The target is the bacterial large ribosomal subunit protein uL24.

Target sequence: MANPKVHVRKGDLVQVITGKDAGKKGKIIEVIPAKNRVVVEKVNIVKRHSKPSKTNPQGGIIEKEAPIDASNVMIFCPKCDRPVRSGHKFLENGDKARICRKCGDVLDKDK

Starting nanobody, numbered sequentially rather than by an antibody scheme: EVQLVESGGGVVQPGGSLRLSCAASGFTFEYSTMYWYRQAAGIERELIARIDIYGKAEYVDSVKGRFTISRDNSENTMYLQMNSLRAEDTGLYYCAKRDHLYTGDDGPFIWGQGTLVTVSS

The two are predicted to dock like this:
């Protein structure tokens, strides 16, 4: 069984391109492939009632990022200073890397 | 609301130095490329330097080696250190960023009010 592929990965810098948070930038915190959704740092903040715990002894209202549709974000290319679509190229070691389709810069930096 | 406030302009003699600041608010500064532009009398506003989210700087040739752009993400502030100033550096200096509500290549800039730099003897 294969989950749907989403166009972004945890750690990617993205910009929200539609909805109430349009224009905001943040890093992907979590990818939820089964629902084609992502959680983006400081985007779609919702309030939740929290039970008392060691880390929050009084409980109360906390704010937390809720998922948004993956189609609402694009990878942000810092070199181009804009949201971009990604492409691919093969590196000399044979690995496939994501690139910015506008400038060709490599977007994969987690090695 | 996005706000960009420049400061540090003034009158200096040729060969002198100034340090400009741009205090930013209303957006996620650490994820924004920042720009310095200047406008001399009778001339269109021109790009002089930019600094990306990783601190990588780019300059136009006329200021390269004399000006240094930097940023402090903890204080939401960009700087422009200007050394070896010349009469032709006189002008109004603007801090700028792109308005990222646009997804096209040419999203408009958001500008500060500018700070005046006058280089004269």
């Amino acid at each position: 069984m294969a989950n749907p592929k989403v166009h972004v990965r945890k750690g990617d810098l993205v910009q929200v391109i539609t909805g109430k948070d349009a224009g905001k930038k943040g890093k992907i915190i979590e990818v939820i492939p089964a629902k084609n959704r992502v959680v983006v740092e400081k985007v779609n903040i919702v309030k939740r009632h929290s039970k008392p715990s060691k880390t929050n002894p009084q409980g109360g209202i906390i704010e937390k990022e809720a998922p948004i549709d993956a189609s609402n974000v694009m990878i942000f290319c810092p070199k181009c200073d804009r949201p971009v679509r990604s492409g691919h190229k093969f590196l000399e070691n044979g690995d496939k890397a994501r690139i910015c389709r506008k400038c060709g810069d490599v977007l994969d930096k987690d090695k | 609301e996005v706000q960009l406030v420049e400061s540090g302009g003034g009158v200096v003699q040729p060969g002198g130095s100034l340090r400009l600041s741009c205090a930013a608010s209303g957006f996620t500064f650490e994820y924004s490329t920042m720009y310095w532009y200047r406008q001399a009398a009778g001339i269109e506003r021109e790009l002089i330097a930019r600094i990306d989210i990783y601190g990588k700087a780019e300059y136009v040739d006329s200021v390269k080696g004399r000006f240094t752009i930097s940023r402090d993400n903890s204080e939401n502030t960009m700087y422009l250190q200007m050394n070896s100033l010349r009469a032709e550096d006189t002008g109004l200096y603007y801090c700028a960023k792109r308005d990222h509500l646009y997804t096209g290549d040419d999203g408009p800039f958001i500008w500060g009010q500018g700070t005046l730099v006058t280089v004269s003897s």

All structures and changes in binding described here are computed predictions, not measurements.

## Thr33 to valine

Q: In the nanobody's CDR1, Thr33 rests against the target's Asp81 and hydrogen-bonds to it. What happens when T33V replaces its hydroxyl with a methyl group?

A: The mutant ranks better than the start and becomes the reference, the design that further mutations are built on and compared with. Val33 still touches Asp81 and adds the target's Pro78. Nonpolar contact with the proline ring probably outweighs the lost hydrogen bond, along with another lost between binder Ser32 and target Lys25.

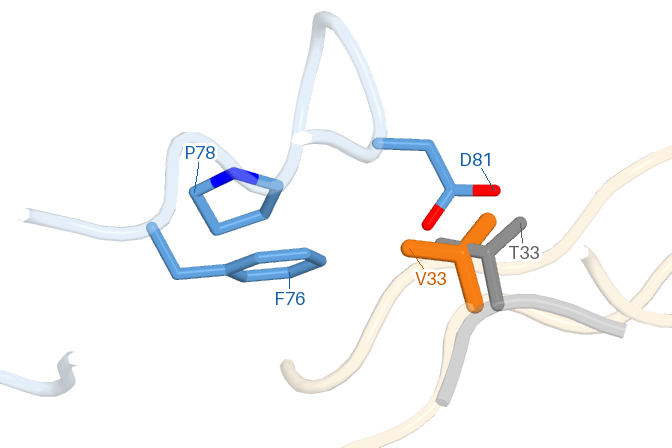
T33V, with the old side chain in gray, the new one in orange, and target Phe76, Pro78 and Asp81 in blue. Each close-up shows one of several predicted models, with close polar atoms joined by dashes; a bond that most other predictions lack is treated as absent in the text.

## Ile53 to threonine

Q: Ile53 in CDR2 leans on the target's Pro78. How does the smaller, more polar side chain of I53T fare?

A: Predicted binding is stronger, so the reference now carries T33V+I53T. Thr53 only grazes Pro78, while neighboring Tyr54 gains contact with target Lys109. The loop may settle differently, but Thr53's own contacts do not explain the gain.

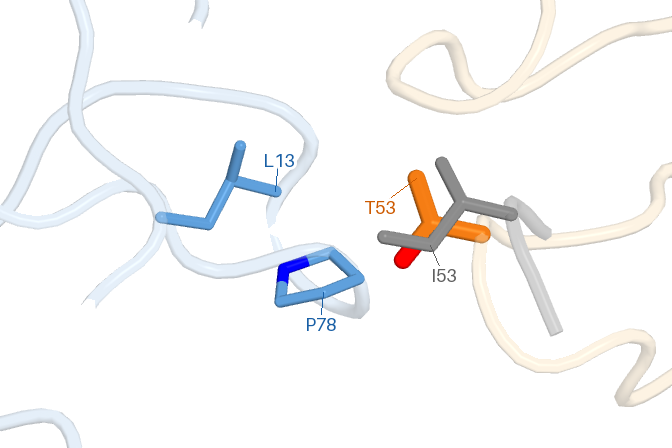
I53T beside the target's Leu13 and Pro78.

## Asp105 to tyrosine

Q: Asp105 in CDR3 forms salt bridges with the target's Arg82 and Lys102. What does D105Y do by trading that charge for an aromatic ring?

A: The ranking hardly moves, and Asp105 stays. Tyr105 just brushes Arg82, both bridges disappear, and so does one between binder Arg98 and target Asp81. These charge pairs may bring little net benefit, as is common where water competes for them.

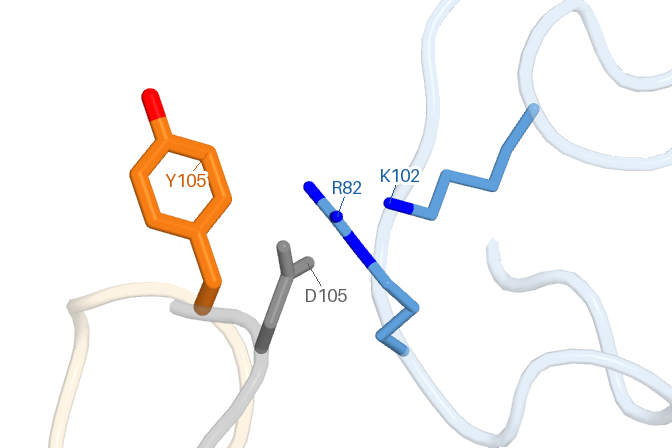
D105Y with the target's Arg82 and Lys102.

## Thr53 to leucine

Q: Back in CDR2, Thr53 makes only glancing contact with target Pro78. Does a longer, nonpolar side chain, T53L, change the picture?

A: It ranks level with the reference and is not kept. Leu53 lies against the target's Leu13 and Pro78, yet this added hydrophobic contact brings no predicted advantage.

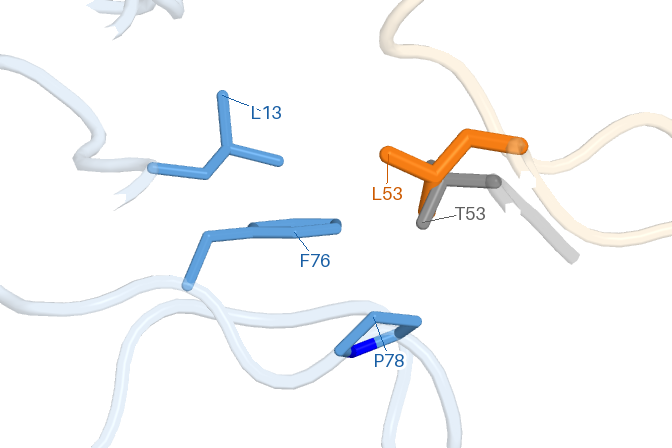
T53L near the target's Leu13, Phe76 and Pro78.

## Leu101 to lysine

Q: Leu101 in CDR3 lightly touches the target's Ala22 and Gly23. What should we expect from the positive charge of L101K?

A: Predicted binding is essentially unchanged, and the reference keeps leucine. Lys101 finds no lasting partner on the target. The position probably lies at the rim, where a charged chain can point into water and little contact is at stake.

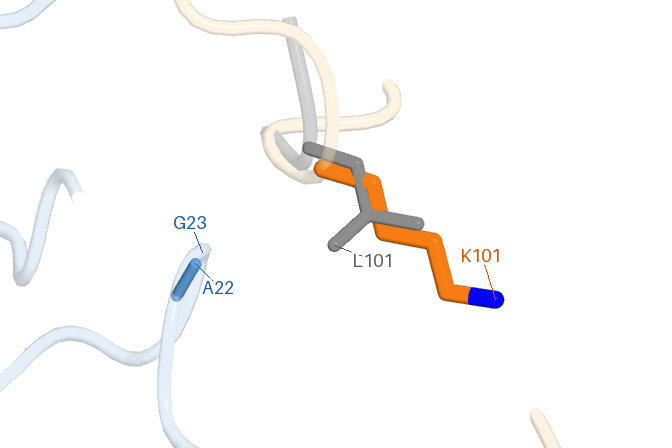
L101K next to the target's Ala22 and Gly23.

## Arg98 to aspartate

Q: Arg98 in CDR3 lies against target Asp81 and forms a salt bridge with it. How does the complex respond to the charge reversal R98D?

A: The mutant ranks far worse and is dropped. No reliable bound arrangement emerges, so the reason must be inferred: aspartate gives up arginine's reach and puts a negative charge near Asp81. Since D105Y lost this same bridge without penalty, repulsion or lost packing seems likelier than the missing bridge alone.

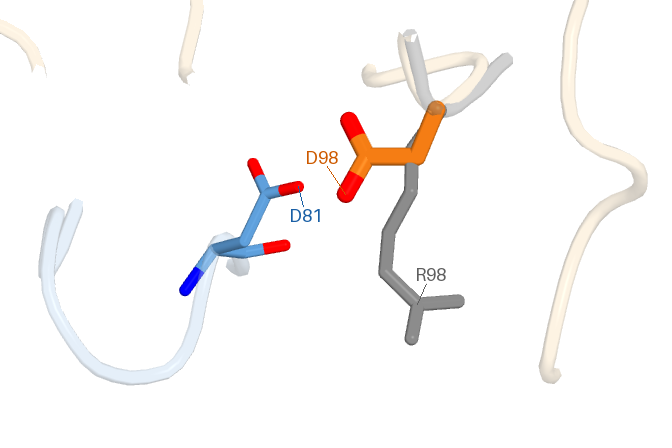
R98D overlaid on the reference pose, with the target's Asp81.

## Arg50 to glutamine

Q: Arg50 in CDR2 hydrogen-bonds to the target backbone at Pro78 and Lys79. Glutamine is also a hydrogen-bond donor, so where does R50Q land?

A: It is predicted to weaken binding greatly, and Arg50 stays. The nanobody can no longer be placed on the target with confidence. Glutamine is shorter and neutral, and plausibly cannot reach backbone carbonyls that arginine's broad, charged tip can span.

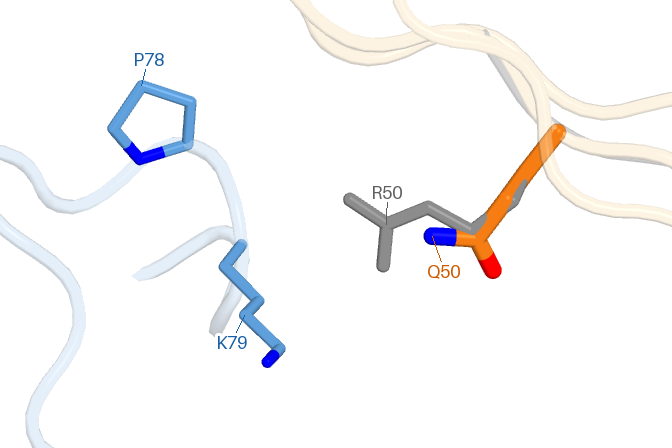
R50Q superimposed on the reference pose, beside target Pro78 and Lys79.

## Thr53 to valine

Q: The binder's Thr53 skims target Pro78. What follows when T53V keeps its branched shape but removes the hydroxyl?

A: The two designs rank about equally, so threonine remains. Val53 contacts the target's Leu13 and Pro78, while binder Glu30 comes close to the like-charged target Glu41. Those effects might cancel. With valine and leucine both matching threonine, polarity alone cannot explain why isoleucine ranks lower.

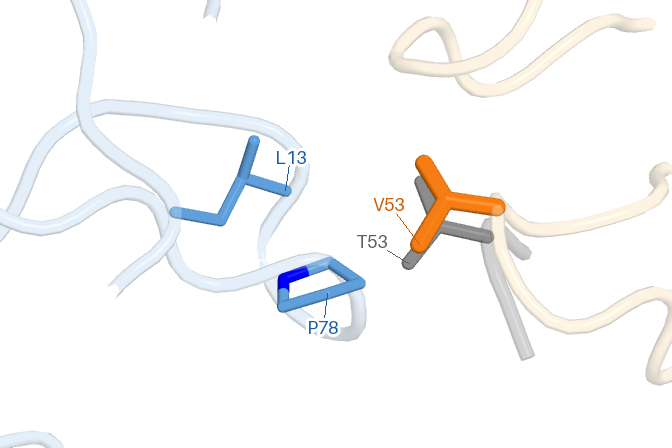
T53V with the target's Leu13 and Pro78.

## Val33 to phenylalanine

Q: Val33 in CDR1 sits against the target's Phe76, Pro78 and Asp81. What comes of V33F, which brings an aromatic ring to this patch?

A: It underperforms badly in silico and is set aside. There is no trustworthy model of the complex to inspect. A reasonable inference is that valine already fills the available space, and a ring pushes the surfaces apart.

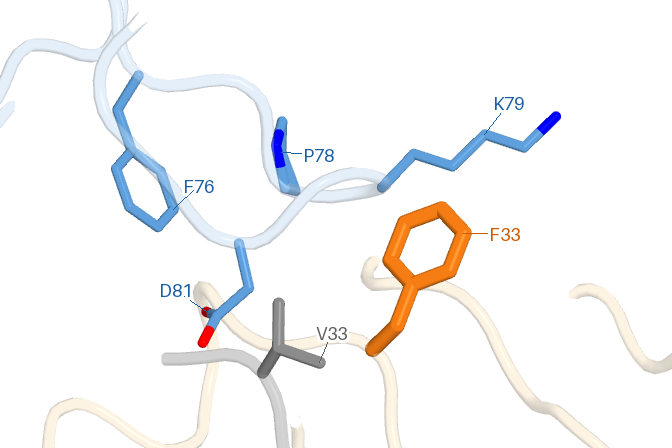
V33F placed on the reference pose, among target Phe76, Pro78, Lys79 and Asp81.

## Tyr35 to phenylalanine

Q: Tyr35 in CDR1 touches target Asp81 and hydrogen-bonds to it. Y35F removes only the hydroxyl; does that matter?

A: Predicted binding is much weaker, and the reference retains tyrosine. The mutant yields no convincing bound structure. Because the ring is preserved, the result points to the hydroxyl, which probably supplies a partner that the Asp81 carboxylate needs once the binder covers it.

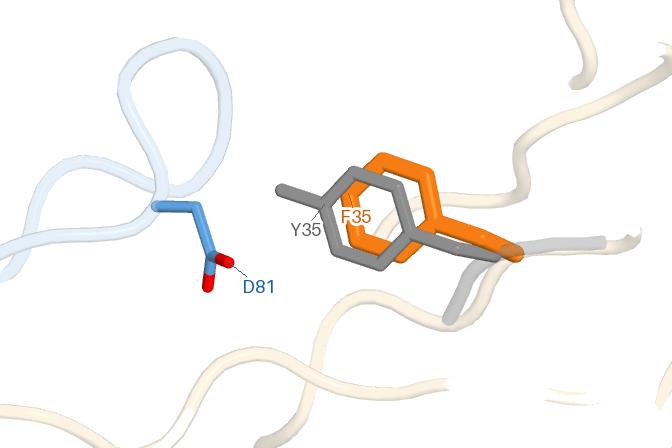
Y35F mapped onto the reference pose, next to target Asp81.

## Val33 to isoleucine

Q: Consider again the binder's Val33, in contact with target Phe76, Pro78 and Asp81. What does the single extra carbon of V33I do?

A: This mutant ranks far below the reference, so valine is kept. Its position on the target is too uncertain to read contacts from. Together with phenylalanine, it suggests a strict size limit, even for a side chain of very similar chemistry.

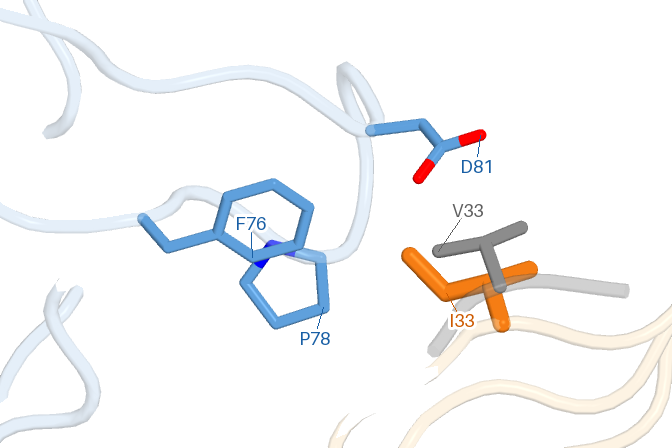
V33I overlaid on the reference pose, with target Phe76, Pro78 and Asp81.

## Tyr31 to isoleucine

Q: Tyr31 in CDR1 lies across the target's Leu13, Lys25, Gly26, Lys27 and Glu41, with a backbone hydrogen bond to Lys25 and another hydrogen bond to Glu41. How does Y31I compare?

A: It is predicted to bind far more weakly and is not carried forward. No dependable binding geometry is found. Branched isoleucine presumably cannot cover the target's strands as a flat ring does, and it has no hydroxyl to offer Glu41.

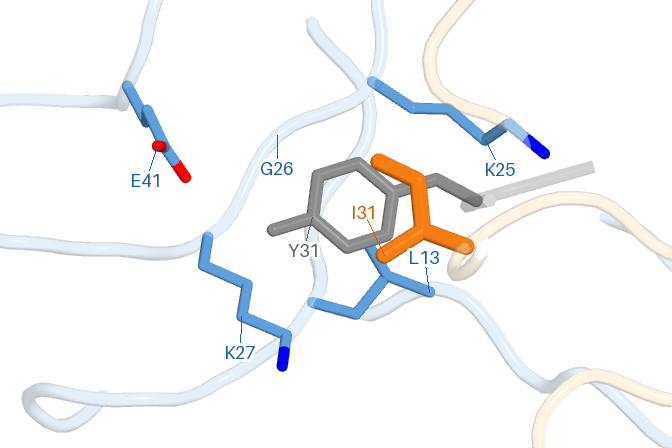
Y31I set on the reference pose, with target Leu13, Lys25, Gly26, Lys27 and Glu41.

## His100 to tryptophan

Q: His100 in CDR3 touches target Gln15 and Phe76, makes a backbone hydrogen bond to Gln15, and also hydrogen-bonds to target Lys25 and Asp81. What is the effect of the larger ring in H100W?

A: There is no appreciable change in rank, and the mutation is not adopted. Trp100 rests instead on the target's Arg82 and Pro83, and binder Tyr102 picks up target Ile17. The loop appears to exchange one set of contacts for another of similar worth.

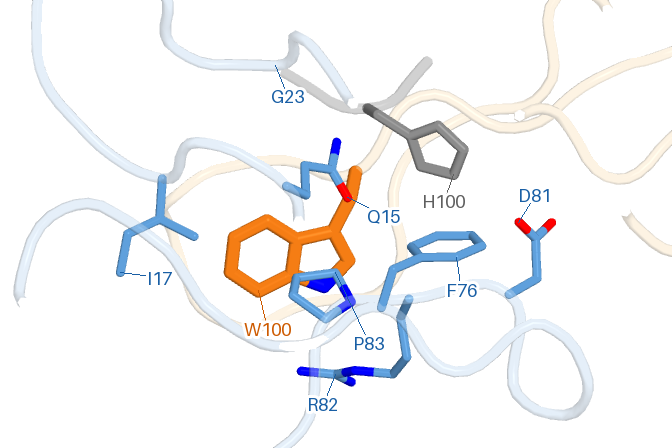
H100W amid the target's Gln15, Ile17, Phe76, Asp81, Arg82 and Pro83.

## His100 to aspartate

Q: The binder's His100 hydrogen-bonds to both a positive target residue, Lys25, and a negative one, Asp81. Which way does H100D go?

A: It outperforms the reference in silico and takes its place. Asp100 keeps the backbone hydrogen bond to target Gln15, touches Gly23 and forms a salt bridge with Lys25. Meanwhile, binder Arg98 swaps its salt bridge with Asp81 for a hydrogen bond to that residue's backbone. Giving Lys25 a charged partner is the likely source of the gain.

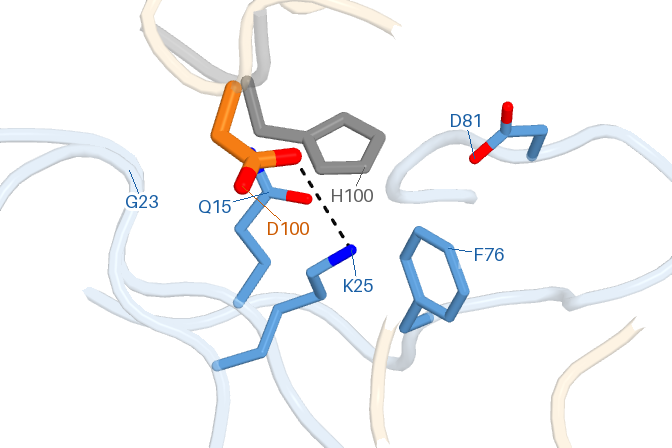
H100D with the target's Gln15, Gly23, Lys25, Phe76 and Asp81.

## Val33 to histidine

Q: In this reference, Val33 still meets target Phe76, Pro78 and Asp81. What about V33H, whose ring can form hydrogen bonds?

A: The mutation is predicted to weaken binding sharply, and valine stays. His33 hydrogen-bonds to the backbone of target Pro78, touches Lys79 and Asp81, and makes a backbone hydrogen bond to Asp81. However, binder Tyr35 loses its hydrogen bond to Asp81, and binder Tyr31 loses its packing against target Lys27 and Glu41. Extra bulk again seems responsible, here by dislodging important neighbors.

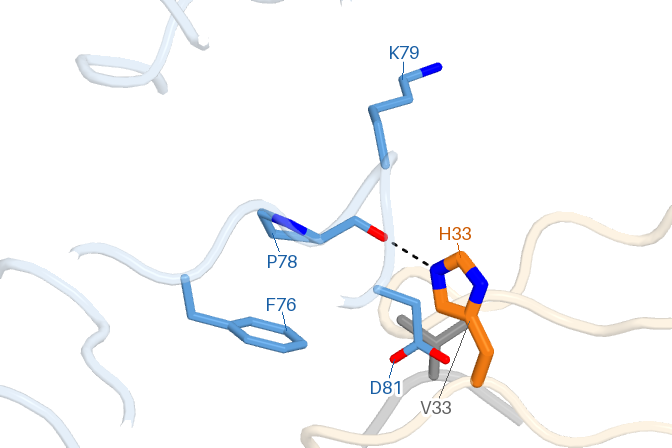
V33H beside the target's Phe76, Pro78, Lys79 and Asp81.

## Thr103 to tryptophan

Q: Thr103 in CDR3 contacts target Pro83 and makes a backbone hydrogen bond to target Arg82. How does the much bigger side chain of T103W rank?

A: It comes out about even, leaving the reference as it is. Trp103 spreads over the target's Ile17, Met74, Arg82 and Pro83, but the backbone hydrogen bond is gone. The wider contact may merely repay that loss.

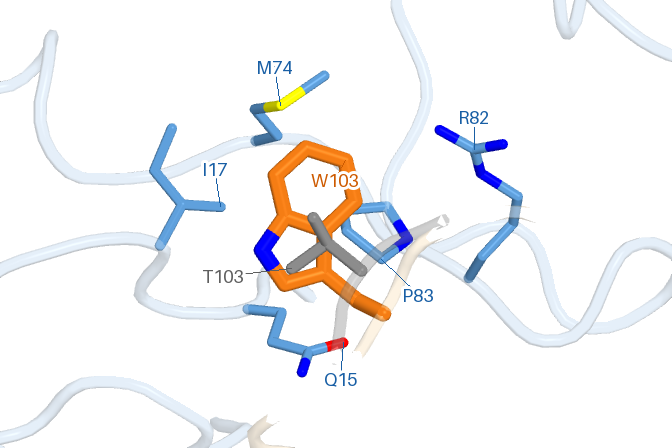
T103W near the target's Gln15, Ile17, Met74, Arg82 and Pro83.

## What the predictions favor

The best design of the series is T33V+I53T+H100D, which ranks far better than the start.

Its sequence: EVQLVESGGGVVQPGGSLRLSCAASGFTFEYSVMYWYRQAAGIERELIARIDTYGKAEYVDSVKGRFTISRDNSENTMYLQMNSLRAEDTGLYYCAKRDDLYTGDDGPFIWGQGTLVTVSS

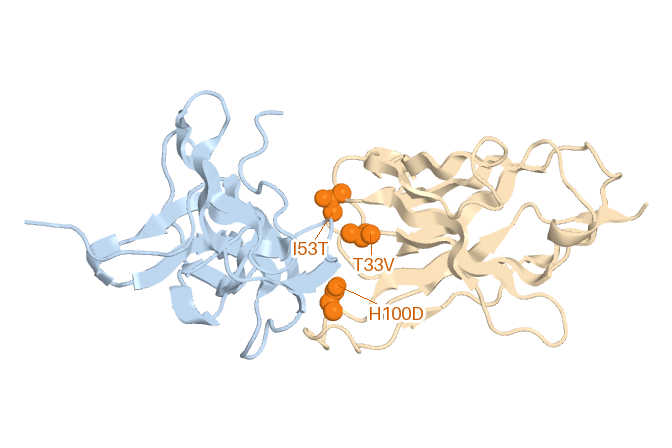
The whole final complex, with the target in pale blue, the binder in pale orange, and the side chains of T33V+I53T+H100D as orange spheres.

The predictions favor a binder that fits closely around the target's Phe76, Pro78, Lys79 and Asp81. On the nanobody, that means a small, nonpolar valine at 33, a tyrosine at 35 with its hydroxyl on Asp81, and long, positive arginines at 50 and 98 that reach the target backbone. On the neighboring strands, they favor the binder's Tyr31 lying across the surface and an aspartate at 100 paired with target Lys25.

Binder position 53 accepts threonine, valine or leucine about equally, though threonine outranks isoleucine. Positions 101, 103 and 105 each tolerate the one substitution tried, and extra contact alone does not ensure a better rank. The changes to avoid, by these predictions, are anything larger than valine at 33, loss of the ring and hydroxyl at 31, loss of the hydroxyl at 35, a shorter neutral residue at 50, and a negative charge at 98.